The target is a xyloglucan endotransglucosylase/hydrolase from Mesangiospermae, possibly a single domain of it.

Target sequence: MAPLLPLIFFLMFSSNSAQGPPSPGYNPSSKISTVGFDQGFRNLWGPKHQNLDQGILTIWLDSSSGSGFKSLHPYRSGYFGAAVKLQPGYTAGVITSFYLSNNEEHPGNHDEIDIEFLGTTPGKPYTLQTNVYIRGSGDGNIIGREKKFHLWFDPTQDFHNYAIVWNPTEIIFLVDDVPVRRYQRKSDATFPLRPMWAYGSIWDASTWATEDGKYKADYKYQPFIGRYNNFKLGGCTADGPTTTSCQPLSASPSGATGLSQQQYSAMEWVERNYLVYDYCQDPKRDHTQTPEC

Starting minibinder sequence: MREVSKKELERLLQKLRKDKKDALRNNGIYEELLKISFKAVAKAVKKTPLDESAEDKIEKMIKDYEKKELDYKLLSEFIKALEKELKK

A model of the two together, with the target as the first chain:
């Protein structure tokens, strides 16, 4: 009977998504001490839409404003992380973010490393968007380098750890200490090398965030809420006297460039089961502008 | 070169799209950059050969946005329309 084929296909996908990744065998977050929000960050905008209570930072968006925060110091390298708990329900059009940027110092020609949670409609998963921007290169090309993921857990049910390791050789994106993306420095032209600050925000991205802008923020469901906890800023600051004594951090247990075999195995599992977009595999992209692919 | 190539207009439009994102994500802190990049795209459009009907439509969108600067809905509609024309 024809009904059996659709059911079998649906069950096969459900089975693949029911389990988490194999253990990466190492938890980079365990090597980095937490900092209180006020020890590492300050409000950047929307201060009436921010509340700190017992180490939990809550920021929200309503029809009047969202909110954003910024690290106190710029960094040359490090581990940058937070635990995040997302809002359930209708959150289409809304982005909750945690990212590195130097746009304030290099307006119009900045570097950026993003973790963005693209809001969703009920019954559909959140999308975790990772991204990298490298200065407009002086030729005016500002090109996103997105990889997008669904998650093997419900990000609205509890806090989960999200992090960026950024050092002179690579960027590693981590979800609960599982590597999900490695971006290697293959040339100076394709890698962010200048100091950056860490930021977080919640804002209305209705023009693009959810199904290319098909579903927009609906303020009858306001406020839209993002919660952050367990901030980690472990790295080499860039403000003050230049020092060469600070050693760049690695995501690997050996401290070397790259990941352990067990970490790569976990990352490959995530890519097979949860990767939903890769800019290098998009035939609509002009790959002469992204030679790292 | 008097004409603006399709490739150069695409670059300017990519920058405009990013400047829009940055202005929105940062509660308008980068709005001056957005104004500059919009003007660059609008100027470049006049130097890029487009379909006759597309030229009228795009010019009207430019004028509508100029009357209601920082109307992000109008800006987003302009960006999408121009992206379509560049893909033919």

All structures and binding effects here are computed estimates, and none has been checked by experiment.

What happens with Tyr30Asp, which replaces a binder loop tyrosine that rests against target Asn103 and hydrogen-bonds to the Glu104 backbone? The edit is predicted to be neutral, so the parent sequence, meaning the best design so far, stays unchanged. Asp30 bonds to target Asn103, while binder Asp22 stops doing so. One polar contact may be standing in for another.

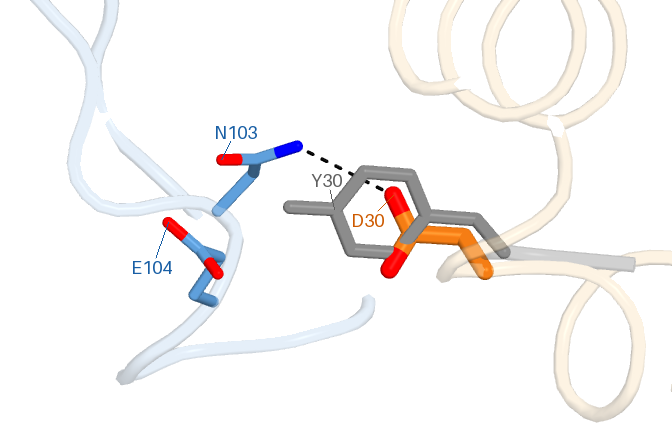
Tyr30Asp beside target Asn103 and Glu104, with the old side chain gray, the new one orange and target residues blue. These views use one predicted model apiece and draw its polar contacts as dashes; the text counts only contacts that most of the models share.

In the binder's first helix, Arg11 lies against target Asn141, and Asp22 bonds to target Asn103 near negatively charged Glu112. How do Arg11Tyr and Asp22Lys fare together? The variant is predicted to bind far more weakly. It has no reliable modeled placement, and this round cannot separate the two edits.

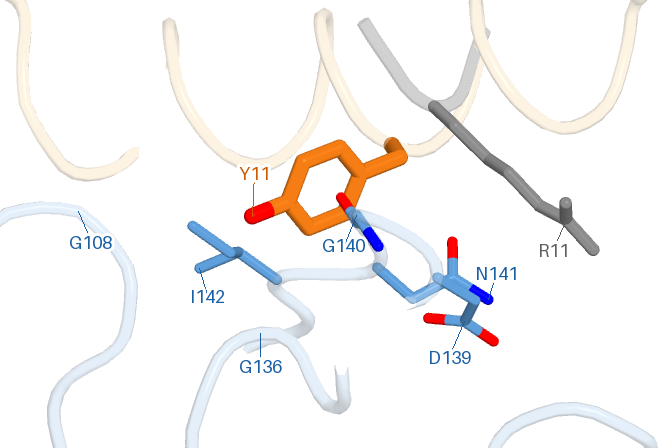
Arg11Tyr overlaid on the parent pose, near target Asp139, Asn141 and Ile142.

Binder Lys15, in the same helix, only grazes target Gly108 and Ile142. What does Lys15Ile do? It is predicted to be highly damaging, with no dependable bound pose. Such slight contacts do not explain so large an effect.

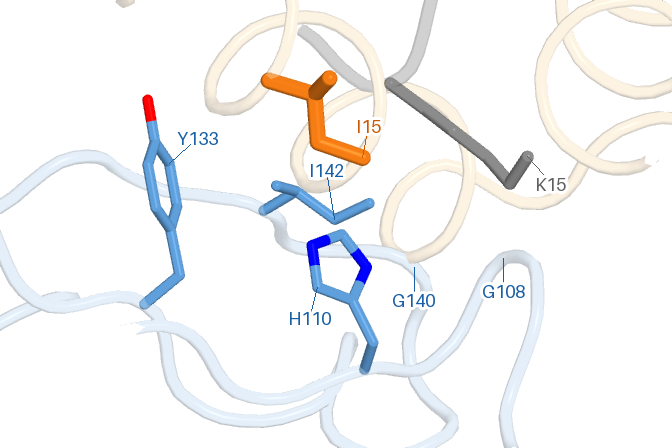
Lys15Ile overlaid on the parent pose, near target Gly108, His110 and Ile142.

How does Lys20Tyr affect a first-helix position that hydrogen-bonds to target Thr207? The predicted effect is strongly deleterious. The binder cannot be placed with confidence, perhaps because a bulky, rigid ring fits poorly beside this target loop.

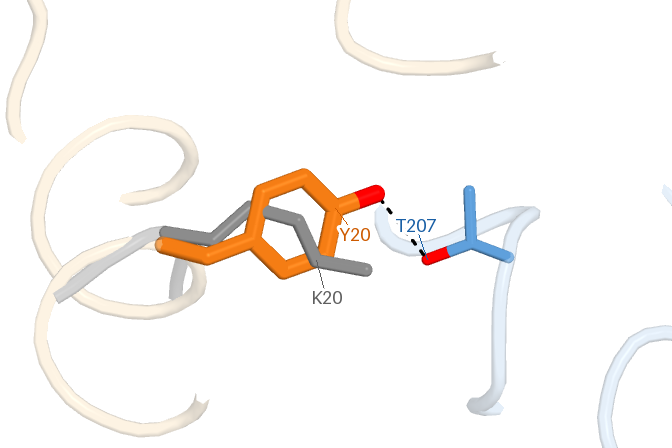
Lys20Tyr beside target Thr207.

Binder Asn26, at the end of the first helix, brushes target Leu44, Trp45 and Tyr99. What follows from Asn26Trp? Much weaker binding is predicted, and no clear pose emerges. Tryptophan may need more room than these target strands allow.

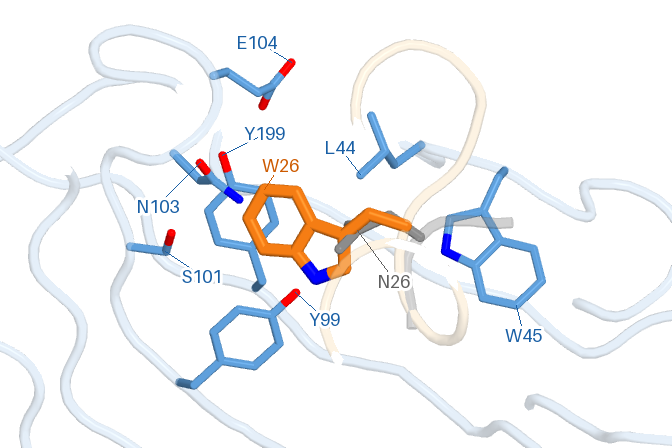
Asn26Trp superimposed on the parent pose, near target Leu44, Trp45 and Tyr99.

What about Arg11Thr alone, shortening the binder side chain that meets target Asn141? This edit is predicted to be severely damaging and leaves the binding arrangement uncertain. Threonine may lack the reach for that loop, and its branched shape tends to suit helices poorly.

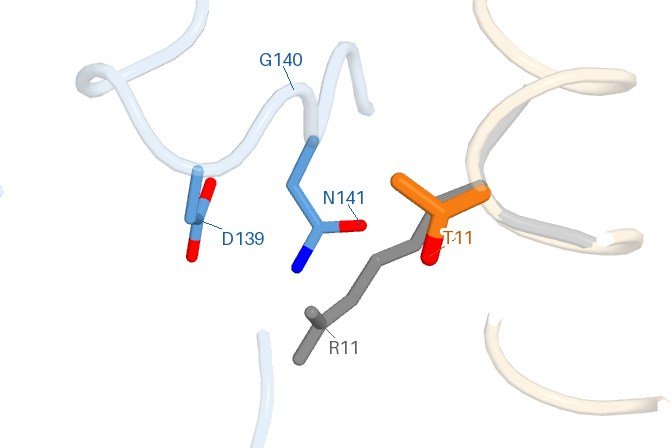
Arg11Thr superimposed on the parent pose, near target Asp139, Gly140 and Asn141.

Suppose Lys20Ala trims the binder side chain that bonds to target Thr207 down to a methyl group. What results? The edit is predicted to be advantageous and joins the parent sequence. Ala20 makes no consistent target contact, but binder Ser76 gains a hydrogen bond to the Thr207 backbone, and binder Leu33 now meets target Gly108. Together with the tyrosine result, this suggests that a small residue lets the surfaces settle together.

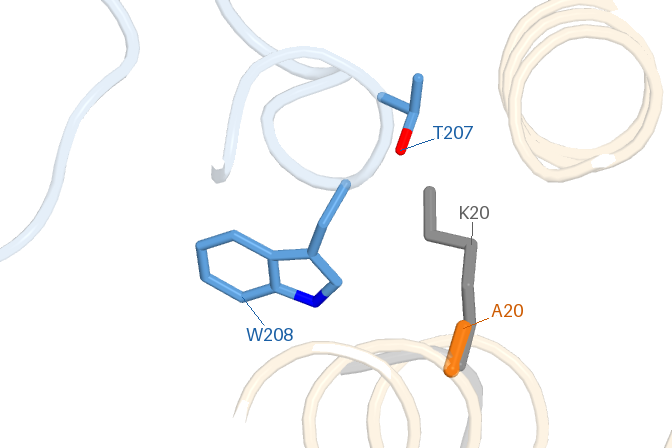
Lys20Ala beside target Thr207 and Trp208.

Binder Tyr30 sits against target Asn103 and Glu104, bonding to the latter's backbone. What happens when Tyr30Phe removes its hydroxyl? The variant is predicted to bind more weakly than the new parent sequence. The ring keeps both neighbors, but the backbone bond disappears, as does the bond from binder Asp22 to target Asn103. Since aspartate is tolerated in the earlier background, hydrogen bonding here may matter more than the ring.

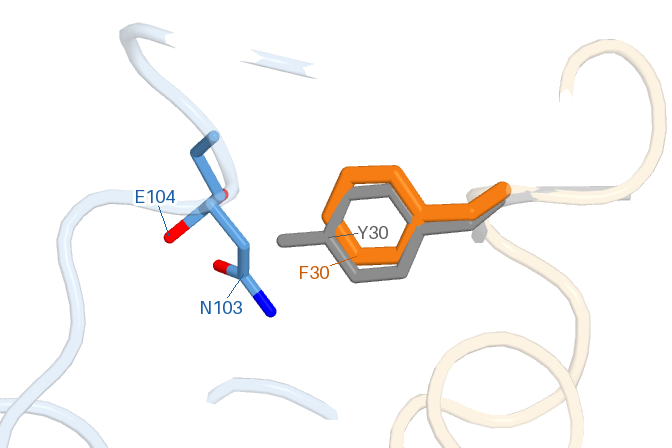
Tyr30Phe beside target Asn103 and Glu104.

In the first helix, binder Lys15 now leans on target Ile142. Binder Arg25 forms salt bridges with target Glu112, Asp114 and Glu116, lies against Tyr99 and Trp203, and shares a backbone hydrogen bond with Trp45. What do Lys15Ala and Arg25Gln do together? The pair is predicted to be strongly deleterious, with no trustworthy pose. Losing the positive charge facing three acids is a plausible cause, though neither edit is isolated.

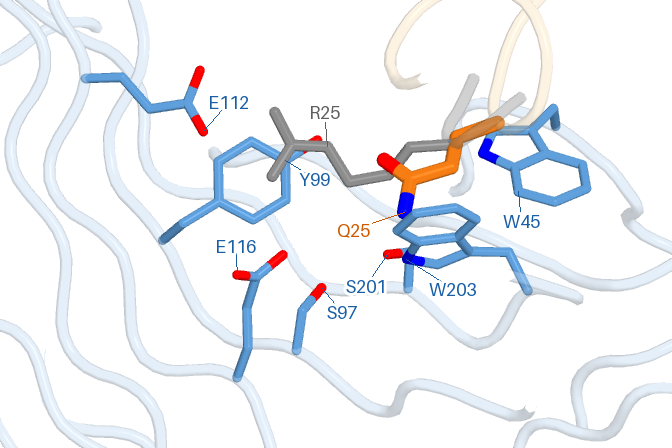
Arg25Gln overlaid on the parent pose, near target Tyr99, Glu112, Glu116 and Trp203.

Binder Lys18 pairs with target Glu112, bonds to His110 and contacts Tyr133 and Ile142, while binder Lys73, in the fourth helix, skims target Thr207. How do the charge reversals Lys18Glu and Lys73Glu fare? Binding is predicted to be far weaker, and placement becomes unreliable. Repulsion between binder Glu18 and target Glu112 seems likely, although the other edit may contribute.

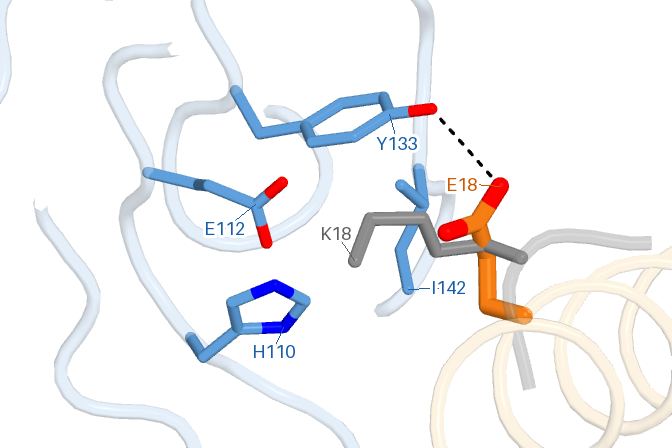
Lys18Glu among target His110, Glu112, Tyr133 and Ile142.

Binder Ile29, in a loop, touches target Leu44, and binder Leu33, in the second helix, touches target Pro107 and Gly108. What comes of Ile29Met with Leu33Val? The combination is predicted to be beneficial, and both edits enter the parent sequence. Met29 reaches target Glu104 as well as Leu44, while Val33 keeps leucine's partners. Binder Lys15 gains a hydrogen bond to the target Gly108 backbone and binder Asn26 gains one to target Tyr99, although binder Arg25 loses its bond to target Trp45. Flexible methionine and smaller valine may allow a closer fit, but neither can be credited alone.

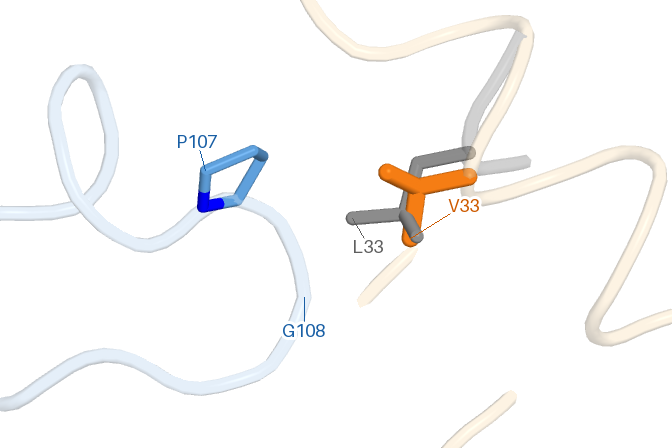
Leu33Val beside target Pro107 and Gly108.

Binder Leu24 and Arg25 both lie against target Trp203, and the arginine also engages Tyr99 and the three acids. What is the effect of Leu24Phe with Arg25His? This round is predicted to be very damaging and yields no convincing pose. Histidine, shorter and mostly uncharged, probably cannot sustain the salt bridges, though phenylalanine's bulk could also interfere.

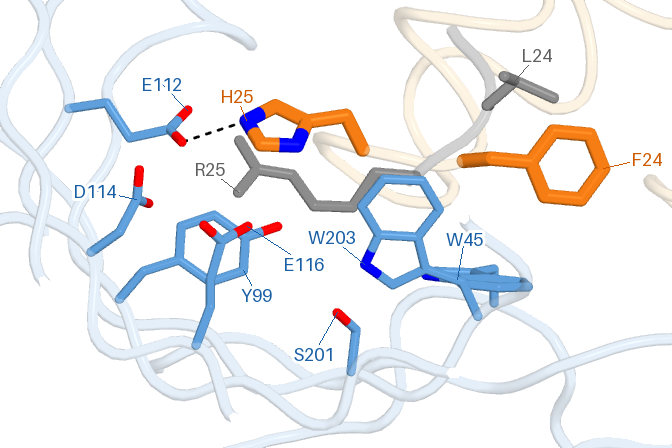
Leu24Phe and Arg25His near target Glu112, Asp114, Glu116 and Trp203.

Binder Asp22 bonds to target Asn103 but sits near the like charge of Glu112. What happens when Asp22Asn removes its charge? The variant is predicted to bind much more weakly. Asn22 only grazes target Asn103, His110 and Glu112, and binder Lys18 loses its bond to His110. Aspartate may help position the binder's nearby positive side chains, outweighing any repulsion.

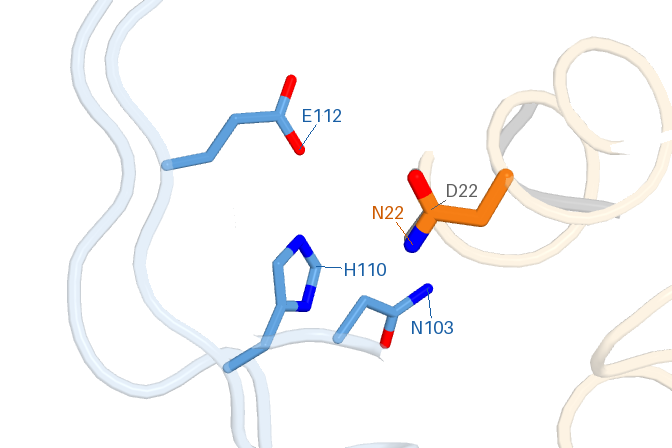
Asp22Asn beside target Asn103, His110 and Glu112.

Binder Gln14, in the first helix, lightly touches target Ile142, Ile143 and Gln289. How does Gln14Ala fare alongside Asp22Trp, which replaces the partner of target Asn103? A strongly deleterious effect is predicted, without a well-defined pose. Tryptophan adds bulk and, like asparagine, removes the charge, which could suffice, but the role of Gln14Ala is unresolved.

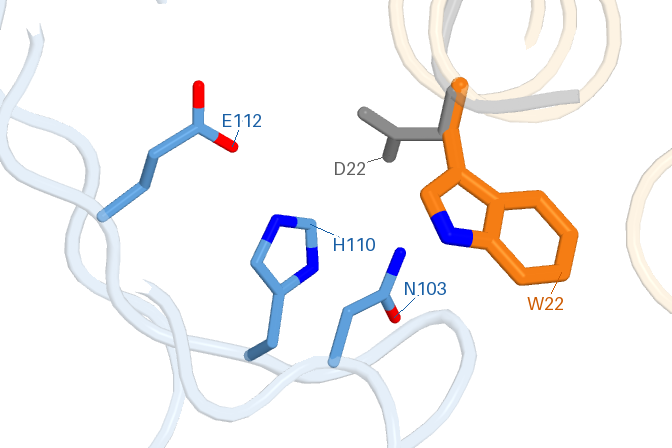
Asp22Trp overlaid on the parent pose, near target Asn103, His110 and Glu112.

With binder Leu24 against target Trp203 and binder Asn26 now bonded to target Tyr99, what do Leu24Ser and Asn26Trp bring? Far weaker binding is predicted, and the binder's position is uncertain. This agrees with the earlier Asn26Trp round, and losing leucine's hydrophobic contact may add to the cost.

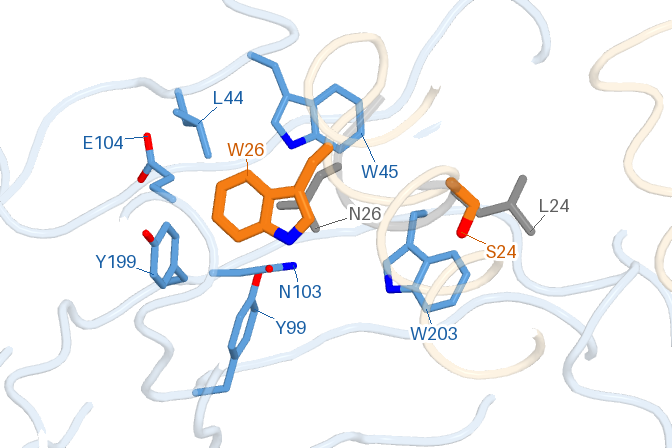
Leu24Ser and Asn26Trp superimposed on the parent pose, near target Trp45, Tyr99 and Trp203.

Binder Lys18 engages target His110, Glu112, Tyr133 and Ile142. One turn along, Lys21 pairs with target Glu116 and lies against Trp203 and Trp208. What if Lys18Leu and Lys21Phe make both hydrophobic? The edits are predicted to be severely damaging. Leu18 contacts target Gly136 and Ile142, and Phe21 retains Trp203, but both salt bridges and the His110 bond vanish. Binder Lys7 also loses a salt bridge to target Asp286, and binder Lys15 its bond to target Gly108. Hydrophobic contact apparently cannot replace charge pairing here.

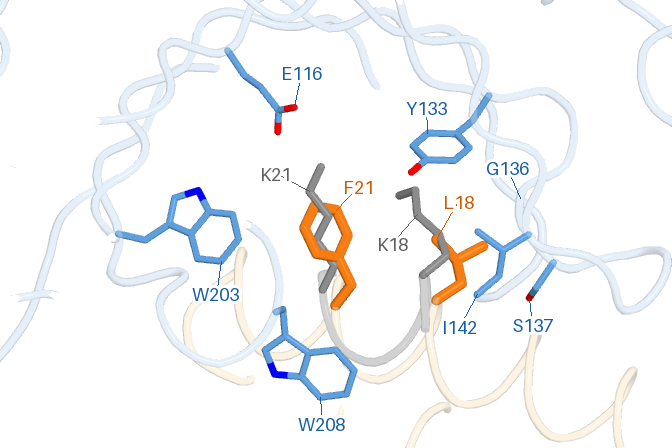
Lys18Leu and Lys21Phe near target Glu116, Ile142, Trp203 and Trp208.

What does Arg25Ile do by itself, at the binder position facing target Tyr99, Trp203 and the three acids? It is predicted to be highly deleterious, with no reliable pose. All the replacements tried here lack arginine's reach and steady positive charge, which suggests that the acidic cluster calls for those features.

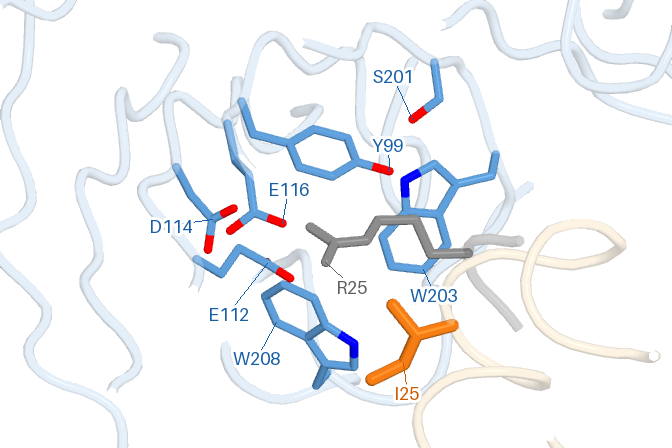
Arg25Ile among target Tyr99, Glu112, Asp114, Glu116 and Trp203.

The best design overall carries Lys20Ala, Ile29Met and Leu33Val. It has a confidently modeled interface and is predicted to bind far more tightly than the starting design.

Final sequence: MREVSKKELERLLQKLRKDAKDALRNNGMYEEVLKISFKAVAKAVKKTPLDESAEDKIEKMIKDYEKKELDYKLLSEFIKALEKELKK

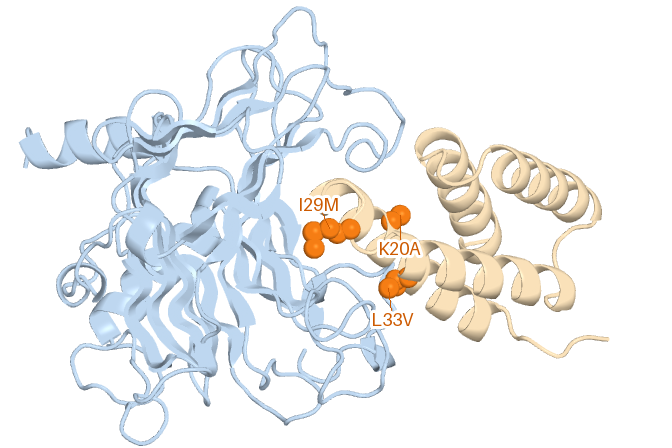
The final complex, with the target pale blue, the binder pale orange and the side chains changed by Lys20Ala, Ile29Met and Leu33Val as orange spheres.

The predictions favor a binder helix that presents long, positive side chains, Lys18, Lys21 and Arg25, to target Glu112, Asp114 and Glu116 and the aromatic rings around them. They also favor keeping binder Arg11 and Lys15 against the target loops, Asp22 beside target Asn103, and probably hydrophobic Leu24 against target Trp203.

Binder position 20 does best small: in the final model, alanine nestles against target Trp208 while binder Ser76 bonds to target Thr207. Elsewhere on the binder, the models prefer compact, polar Asn26, a hydrogen-bonding side chain at position 30, and the hydrophobic pair Met29 and Val33. They argue against large rings at positions 20, 22 and 26, short branched residues at 11 and 15, neutralizing Asp22, and removing or reversing the positive charges that face the target's acids.